# Fitting an antibody Fv to the RNA-binding protein KhpA

The surface that this antibody Fv covers on KhpA, an RNA-binding protein from Chloroflexota, is mostly helical, with hydrophobic side chains lying beside polar and positively charged ones. All structures here, and all judgments of whether a mutation strengthens, weakens or preserves binding, are computed rather than measured.

Target sequence: MERDLVEYIAKNLVNHPDKVEIYTKRTRSAFIIKLHVMQGDMGRVIGKQGRVANAIRTLLKATDNDKKHNRVILEIN

Starting Fv: VH: EVQLVESGGGLVQPGGSLRLSCEASEIILRSSTLNWVRQAPGKGLEWVSIIFKSFFTRYADSVKGRFTISRDNSKNTMYLQMNSLRAEDTAVYYCARQGIYFTMDFWGQGTLVTVSS VL: QSVLTQPPSVSAAPGQKVTISCSGSSSKYFPDGFSWYQQLPGTAPKLLIYDTKKRRSGIPDRFSGSKSGTSATLGITGLQTGDEADYYCGTLDLGKLRTVFGGGTKLTVL

Computed backbone of the complex, before any changes:
Amino acid sequence: MERDLVEYIAKNLVNHPDKVEIYTKRTRSAFIIKLHVMQGDMGRVIGKQGRVANAIRTLLKATDNDKKHNRVILEIN
Amino acid sequence: EVQLVESGGGLVQPGGSLRLSCEASEIILRSSTLNWVRQAPGKGLEWVSIIFKSFFTRYADSVKGRFTISRDNSKNTMYLQMNSLRAEDTAVYYCARQGIYFTMDFWGQGTLVTVSS
Amino acid sequence: QSVLTQPPSVSAAPGQKVTISCSGSSSKYFPDGFSWYQQLPGTAPKLLIYDTKKRRSGIPDRFSGSKSGTSATLGITGLQTGDEADYYCGTLDLGKLRTVFGGGTKLTVL
């Protein structure tokens, strides 16, 4: 499940795993995963030039076998 | 206290199959993400597979399609079904619990798999 | 395949200190989350250091982790014959989002 994968990755990247929060929203065209981390952990989750965030998004695309919606969207705030 | 015990290793011919087991001694297993890591004789550590508490699985490219990781939380046991075994699969296979920061914080003692004619 | 580079071996006398380096491309590996494992002869690996510098509970403070330039470093002071082991670094492979290990370093205590 995409939520569990995002939670696992985020909690292992950050200095404050107890402050990781994940919210989900399903729309007609997308499943949206909203990841919140402490401000000081933002750089770990995004990475230089977005490399970490892009890696997570790529992995979510590779694991999406559900045809109920067009895409999975990861938002990091 | 977490203890992980692997079993099921042995000698098998190329093309054969084995099923490895990893039994945990505590109820932590159902809340844990678990890995298989192997080490060929005289070589380094190679990650093989991971199973999440949600039953989602991932595999190293070298074993994808041949190995299947699974778990039975009622038995506190993780499994590795190994099919179409090759000589390069010869290794000690370790069960390892996923820790924080992508570490493996508890390891079993390993079970030896030998693939040889 | 080992893509994290470690020296194949290091040695020092009892009581001395030694360092073991671990490096990899920052475009492929998470540079802030190195781990170190000790594998004594005939035993399973044991986690020593996580998150580059943090010592696991129960590990003596003569084991330390640091970052030196673009590489992680394991330091061992007051070497004992019981420290003779293989040492592996690990970090996150960004392409696969999973642990990758270095090739290992054999420490000999002479």

Numbering runs sequentially along each chain and follows no antibody scheme. Binder residues are marked VH or VL.

At the start, VH F102 in CDR-H3 lies against target Y8, I9, N12 and L13, and both it and VH Y101 make backbone hydrogen bonds to target N12. VH F52 touches target L5 and Y8, and VH Q98 also meets Y8. VL F30 covers target L13 and V52, VL L97 rests on target I9, A55, I56 and L59, and VL D51 forms a salt bridge with target R44. This design is the first running best.

## VH Y101K + VL S27Y

In prediction, this mutant looks like a far better binder than the running best. VH K101 keeps the backbone hydrogen bond to target N12 and adds bonds to the backbone of target L13 and V14. Lysine's amino group suits exposed carbonyls, which may outweigh its closeness to the positive target R44. VL S27 grazed target R51, whereas the tyrosine finds no lasting partner. The contacts point to the lysine, but neither mutation is tested alone. Both are carried forward.

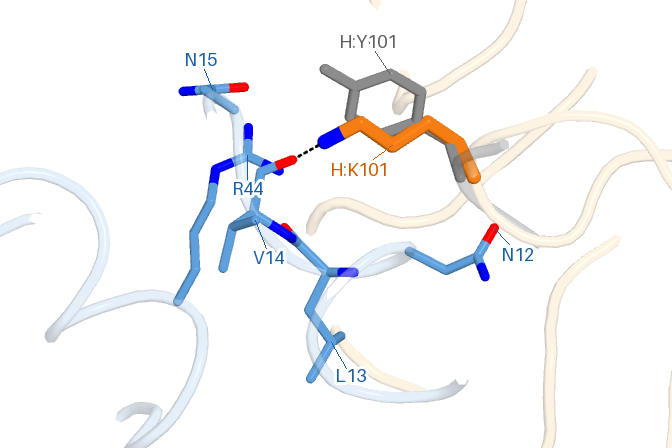
VH Y101K, with the old side chain in gray, the new one in orange, and target N12, L13, V14, N15 and R44 in blue. Dashes in these pictures mark polar contacts in a single prediction; only those that persist from model to model count as bonds in the text.

## VH F102S + VL F30M

After these mutations, the Fv is predicted to bind far more loosely. VH F102 covered target Y8, I9, N12 and L13, and VL F30 touched target L13. The mutant cannot be placed reliably on the target, so its contacts are unknown. Trading a large ring for a small polar serine plausibly leaves a hydrophobic patch bare, though the methionine may contribute. Neither is kept.

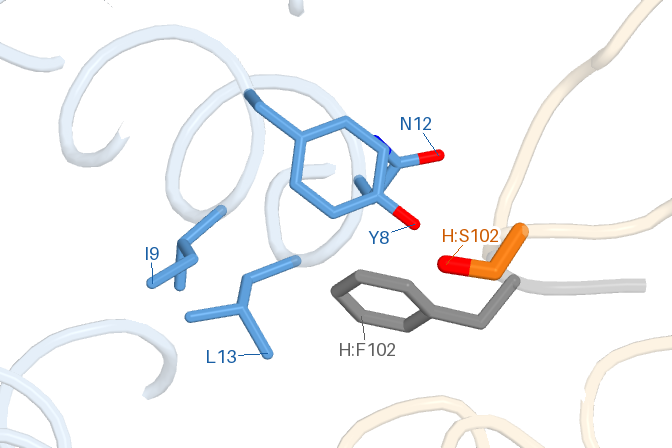
VH F102S beside target Y8, I9, N12 and L13.

## VH Q98T + VL Y27S

The bottom line on this pair is poorer predicted binding. In the running best, VH Q98 hydrogen-bonds to target Y8, which the shorter threonine hardly reaches. The restored VL S27 lies against target R51, but VH F102 loses its backbone bond to target N12, and VL L97 leaves target I9. The missing hydrogen bonds may explain the decline. The running best stands.

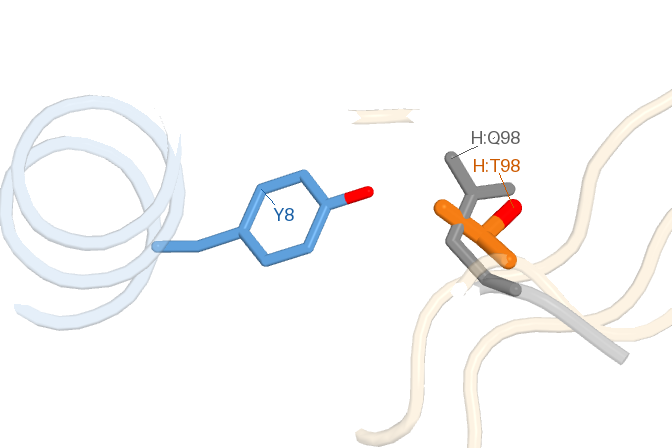
VH Q98T beside target Y8.

## VL G95A

In simulations of the complex, the VL G95A mutant is predicted to bind more favorably than the running best. The glycine in CDR-L3 only brushed target A55 and L59, while alanine sets its methyl group against target A55 and T58. Elsewhere, VH F56 gains target L5, and VL L94 exchanges target V52 for I56. The methyl probably fills a small gap and may also stiffen the loop. The mutation is carried forward.

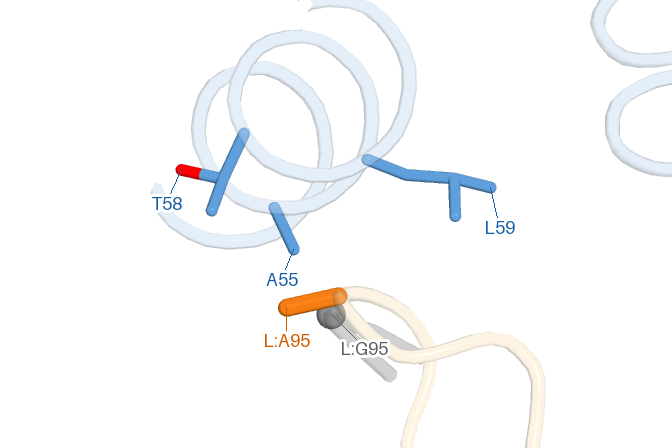
VL G95A with target A55, T58 and L59.

## VL Y29T

The computed outcome of VL Y29T is no real change in binding. The tyrosine lay against target R51, whereas threonine just skims target A55. Meanwhile, VH K101 picks up a bond to the backbone of target L13, a contact that comes and goes between models. The ring's contact seems either dispensable or compensated. The running best keeps its tyrosine.

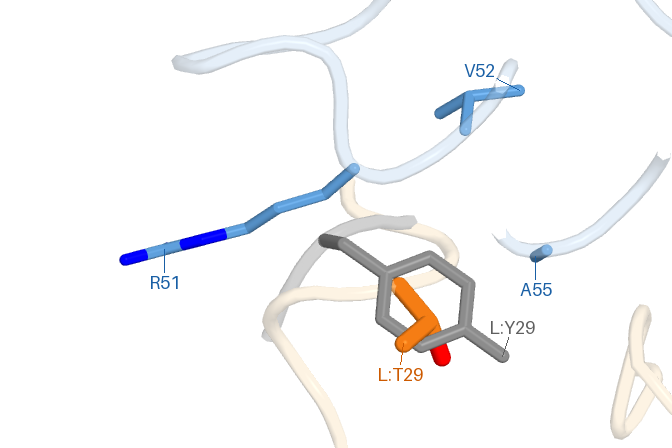
VL Y29T near target R51, V52 and A55.

## VH F52Y + VL K96L

As modelled, this mutant looks like a worse binder than the running best. VH F52 touched target Y8, and the tyrosine reaches target L5 as well. VL K96 grazed target L59, while leucine makes no stable contact. The Fv shifts: VH F56 moves from target M1 to L59 and A62, and target Y8 loses both its hydrogen bond with VH Q98 and its packing with VH F102. That rearrangement may be the cost. Both mutations are dropped.

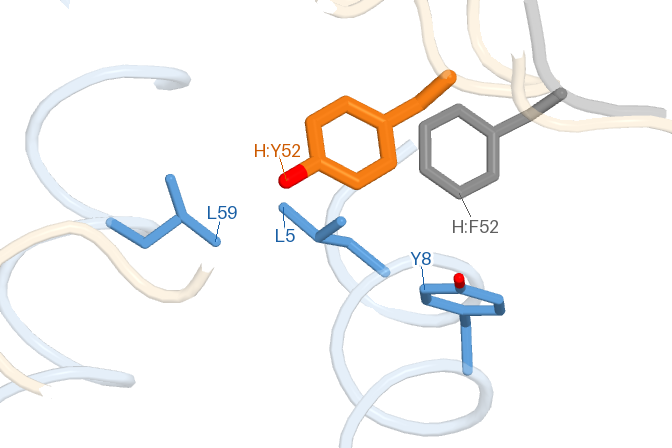
VH F52Y with target L5, Y8 and L59.

## VH F56L + VH F102L

With these two leucines, the Fv is expected to bind much more loosely. VH L102 retains target Y8 and N12 but loses I9 and L13, which the ring covered. As the Fv changes position, VH L56 gives up target M1 and L5 for L59 and A62, keeping T63. Leucine preserves hydrophobicity but lacks phenylalanine's reach and flat face, which may matter at either site. Neither is retained.

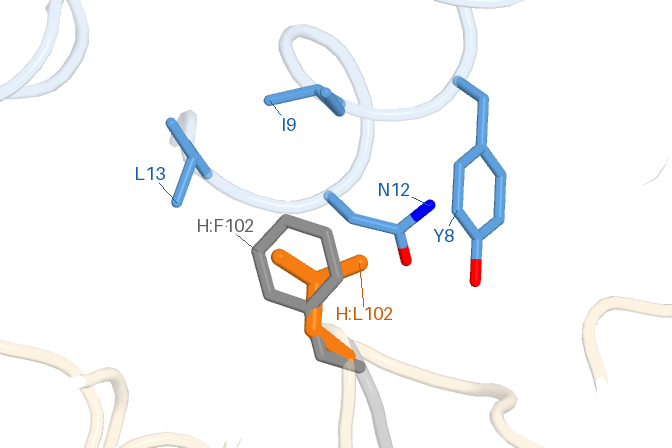
VH F102L beside target Y8, I9, N12 and L13.

## VH F52W + VH F102L

The prediction for this pair comes down to poorer binding. Tryptophan extends the contact of VH position 52 from target Y8 to D4 and L5 as well, while VH L102 again misses target I9 and L13. That repeated loss suggests that the ring at VH position 102 matters, although the leucine is never tested alone. The running best is unchanged.

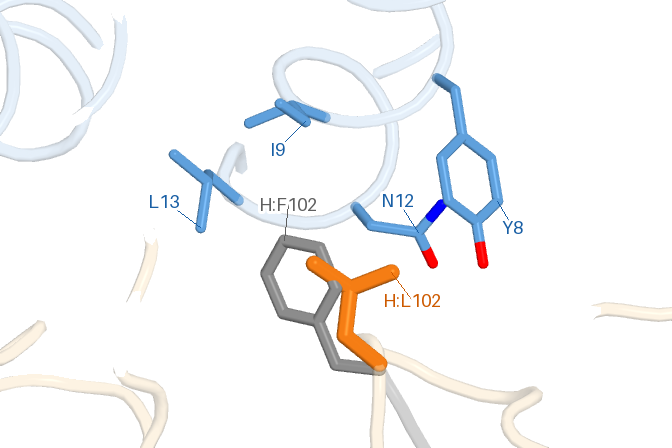
VH F102L in this mutant, with target Y8, I9, N12 and L13.

## VH Q98Y

In the modelled complex, VH Q98Y binds far less favorably than the running best. Glutamine's hydrogen bond to target Y8 gives way to a glancing contact, and VL K54 loses its bond to target N15. Both the smaller threonine and the larger tyrosine fail to bond to target Y8, so glutamine's length and flexible amide probably suit this spot. The glutamine stays.

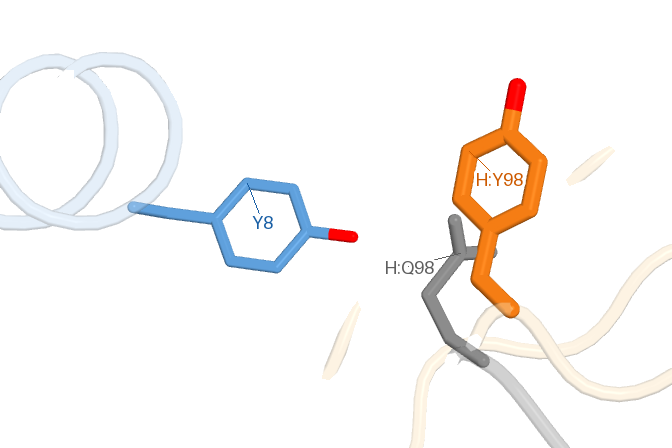
VH Q98Y beside target Y8.

## VL Y29I + VL F30L

The predicted outcome of these CDR-L1 mutations is a gain in binding. VL I29 keeps the tyrosine's contact with target R51 and adds V52. VL L30 only brushes target L13 and V52, where phenylalanine rested on L13. VL L94 also regains target V52, and VH K101 bonds to the backbone of target L13. The smaller aliphatic pair may settle better around target V52, though their contributions cannot be separated. Both are carried forward.

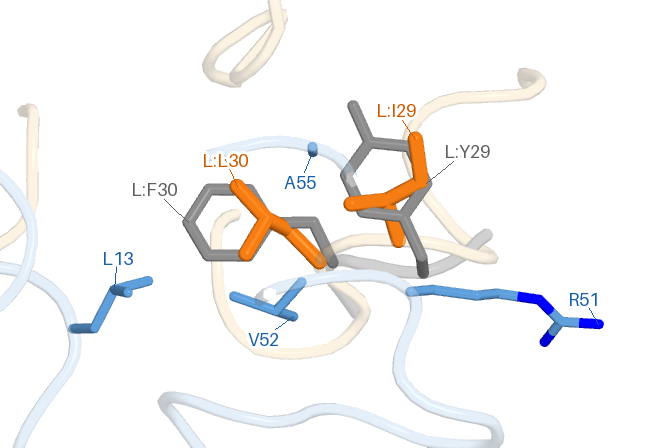
VL Y29I + VL F30L with target L13, R51, V52 and A55.

## VH F56V + VL L97F

By computation, this mutant looks like a much worse binder than the running best. VH F56 covered target M1 and L5, but valine scarcely reaches M1. VL F97 adds target A55 and I56 to leucine's I9 and L59, yet VH F102 loses target Y8 and VL I29 loses target R51. A bigger side chain can gain contacts locally while the interface as a whole fares worse. Neither mutation is kept.

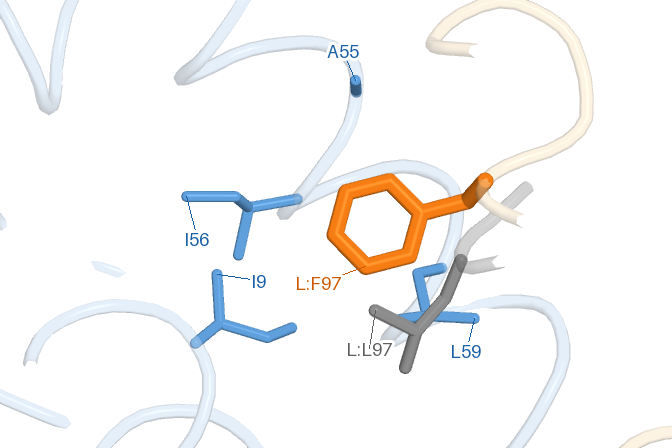
VL L97F with target I9, A55, I56 and L59, the old binder overlaid on the new pose.

## VL L94I + VL L97F

After these CDR-L3 mutations, predicted binding is far looser. VL I94 keeps target I9, A55 and I56 but loses V52, while VL F97 spreads beyond target I9 and L59 to L5 and Y8. The hydrogen bonds from VH K101 to target L13 and from VL K54 to target N15 disappear. Reshaping this loop may unsettle the polar contacts elsewhere. Both leucines stay.

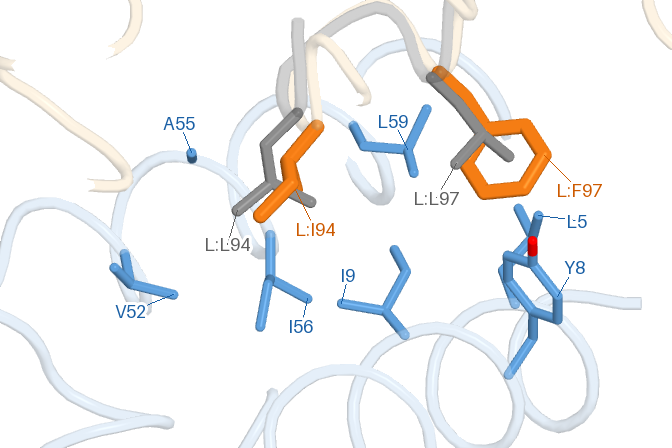
VL L94I + VL L97F with target L5, Y8, I9, V52, A55, I56 and L59.

## VH R58L + VL L94I

The bottom line here is much poorer computed binding. VH position 58 only grazes target L59, whether as arginine or leucine. VL I94 keeps target V52 but trades I9, A55 and I56 for R51, and VL I29 loses target R51 and V52. Isoleucine branches closer to the backbone than leucine and may fit less well, though removing the arginine's charge could also matter. The running best stands.

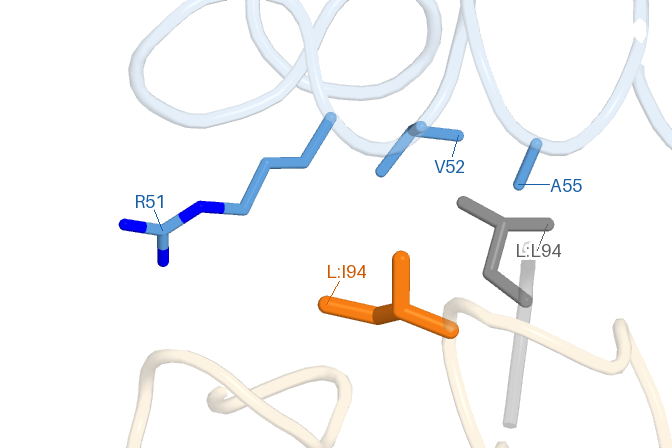
VL L94I with target R51, V52 and A55, the old binder overlaid on the new pose.

## VH K101Q + VL L97I

In simulations, this mutant is predicted to bind far less favorably than the running best. VH Q101 keeps the bonds to target N12 and V14 but lacks those that lysine makes to L13 and N15. VL I97 adds target L5 to I9 and L59, while VL L94 loses target I56 and VL A95 loses target A55. Any relief from removing a positive charge near target R44 appears too small to offset these losses. Both mutations are dropped.

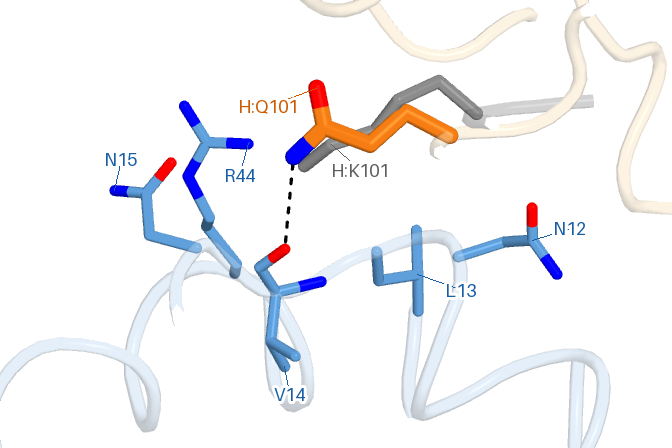
VH K101Q with target N12, L13, V14, N15 and R44.

## VL L97F

The expected outcome of VL L97F alone is a large loss of binding. Phenylalanine touches target I9 and L59 just as leucine did, so its own contacts do not explain the result. Despite some gains elsewhere, VL L94 loses target I9, and VL I29 loses target R51 and V52, suggesting that the ring displaces other light-chain contacts. This mutation could account for much of the loss in the earlier pairs containing it. Leucine stays.

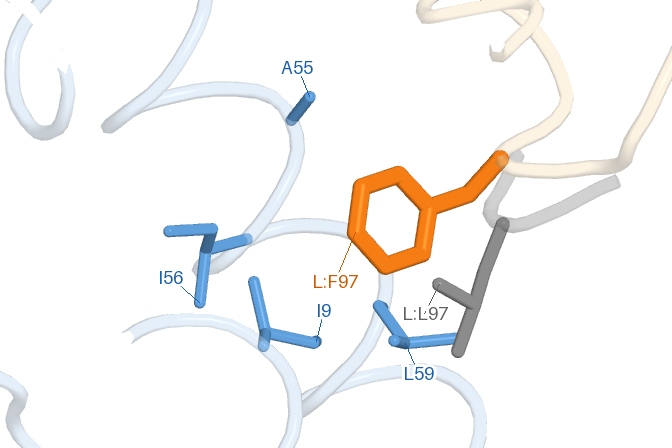
VL L97F alone with target I9, A55, I56 and L59, the old binder overlaid on the new pose.

## VH F56I + VL A95S

In prediction, this mutant looks like a far worse binder than the running best. VH I56 holds target M1 but loses L5, and VL S95 keeps no steady contact where alanine met target A55 and T58. Both mutations reduce nonpolar packing, and serine's hydroxyl may be costly to bury, so either could be responsible. Neither is carried forward.

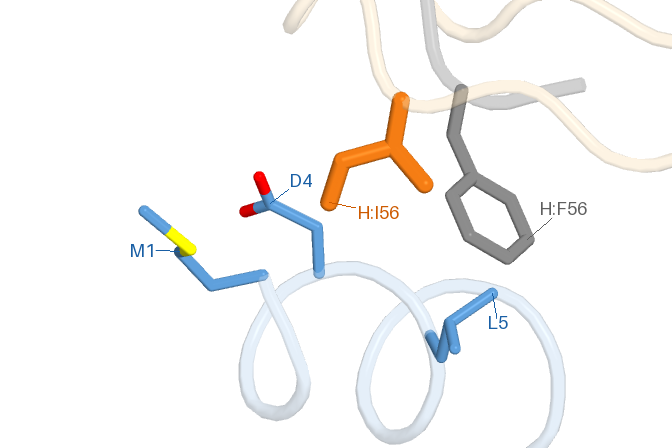
VH F56I near target M1, D4 and L5.

## VH I100P + VL L97M

After these mutations, the Fv is expected to bind more loosely. VH P100, like the isoleucine, only skims target N12. VL M97 adds target A55 to I9 and L59, and VH S54 gains a hydrogen bond to target D4. However, VL I29 loses target R51 and V52, and VL K54 loses its bond to target N15. Proline's backbone constraint or methionine's longer, more flexible chain may be the cause. The running best is unchanged.

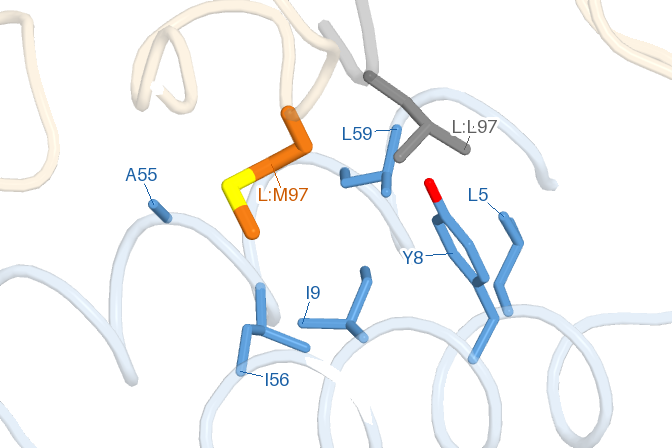
VL L97M with target L5, Y8, I9, A55, I56 and L59.

## VH I100V

The verdict on VH I100V is that predicted binding is essentially unaffected. Isoleucine and valine both make only marginal contact with target N12, so the extra carbon probably does little at the interface. The running best keeps its isoleucine.

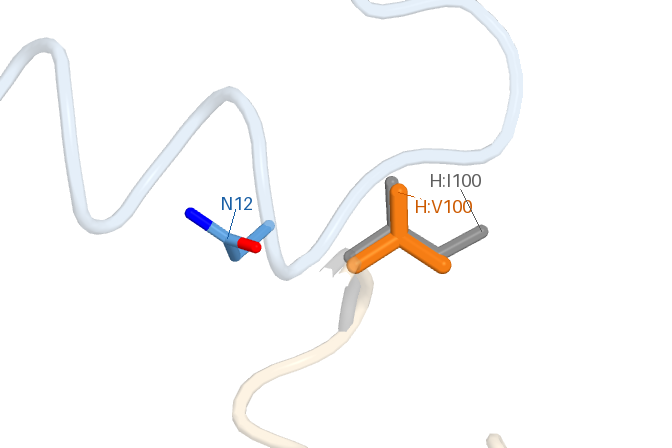
VH I100V beside target N12.

## The resulting Fv

The best design overall carries VH Y101K + VL S27Y + VL Y29I + VL F30L + VL G95A. It is predicted to bind far better than the starting Fv, and its interface is modelled with confidence.

Final Fv: VH: EVQLVESGGGLVQPGGSLRLSCEASEIILRSSTLNWVRQAPGKGLEWVSIIFKSFFTRYADSVKGRFTISRDNSKNTMYLQMNSLRAEDTAVYYCARQGIKFTMDFWGQGTLVTVSS VL: QSVLTQPPSVSAAPGQKVTISCSGSSYKILPDGFSWYQQLPGTAPKLLIYDTKKRRSGIPDRFSGSKSGTSATLGITGLQTGDEADYYCGTLDLAKLRTVFGGGTKLTVL

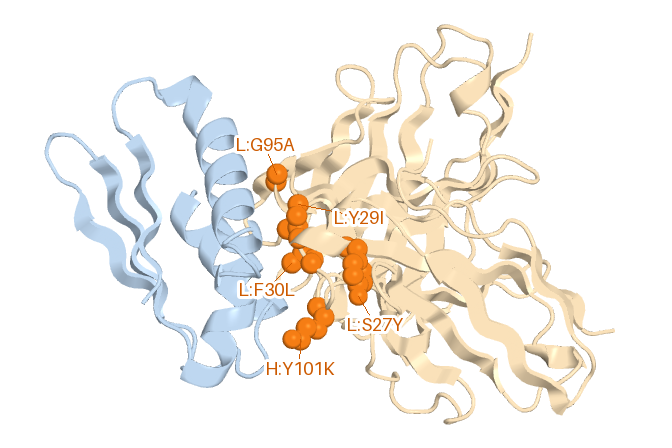
The whole final complex, with the target in pale blue, the binder in pale orange, and the side chains that differ from the start as orange spheres.

## What KhpA wants from a binder

The predictions favor closely fitted hydrophobic side chains over the target's helices. VH F102 spans target Y8, I9, N12 and L13, VH F52 meets target Y8, and VH F56 covers target M1 and L5. Every mutant replacing one of these rings fares worse, although each contains a second mutation. On the light chain, the predictions favor aliphatic residues: VL L94 and L97 around target I9, a small alanine at VL position 95 against target A55 and T58, and the VL I29 and L30 pair near target V52.

Among polar contacts, they favor a long hydrogen-bond donor, VH K101, reaching target N12 through N15 even with R44 nearby, and a glutamine at VH position 98 for target Y8. VL D51 pairs with target R44 and VL K54 with target N15, though neither is tested by mutation. VH position 100 tolerates valine.

The clearest things to avoid are aromatic bulk at VL position 97 and at VH position 98, each sufficient for a large predicted loss. Paired mutants also caution against shrinking VH F56 or F102, and against isoleucine at VL position 94 or serine at VL position 95. On this surface, a side chain that touches more of the target is not necessarily favored, so each mutation is best judged by what happens to the whole interface.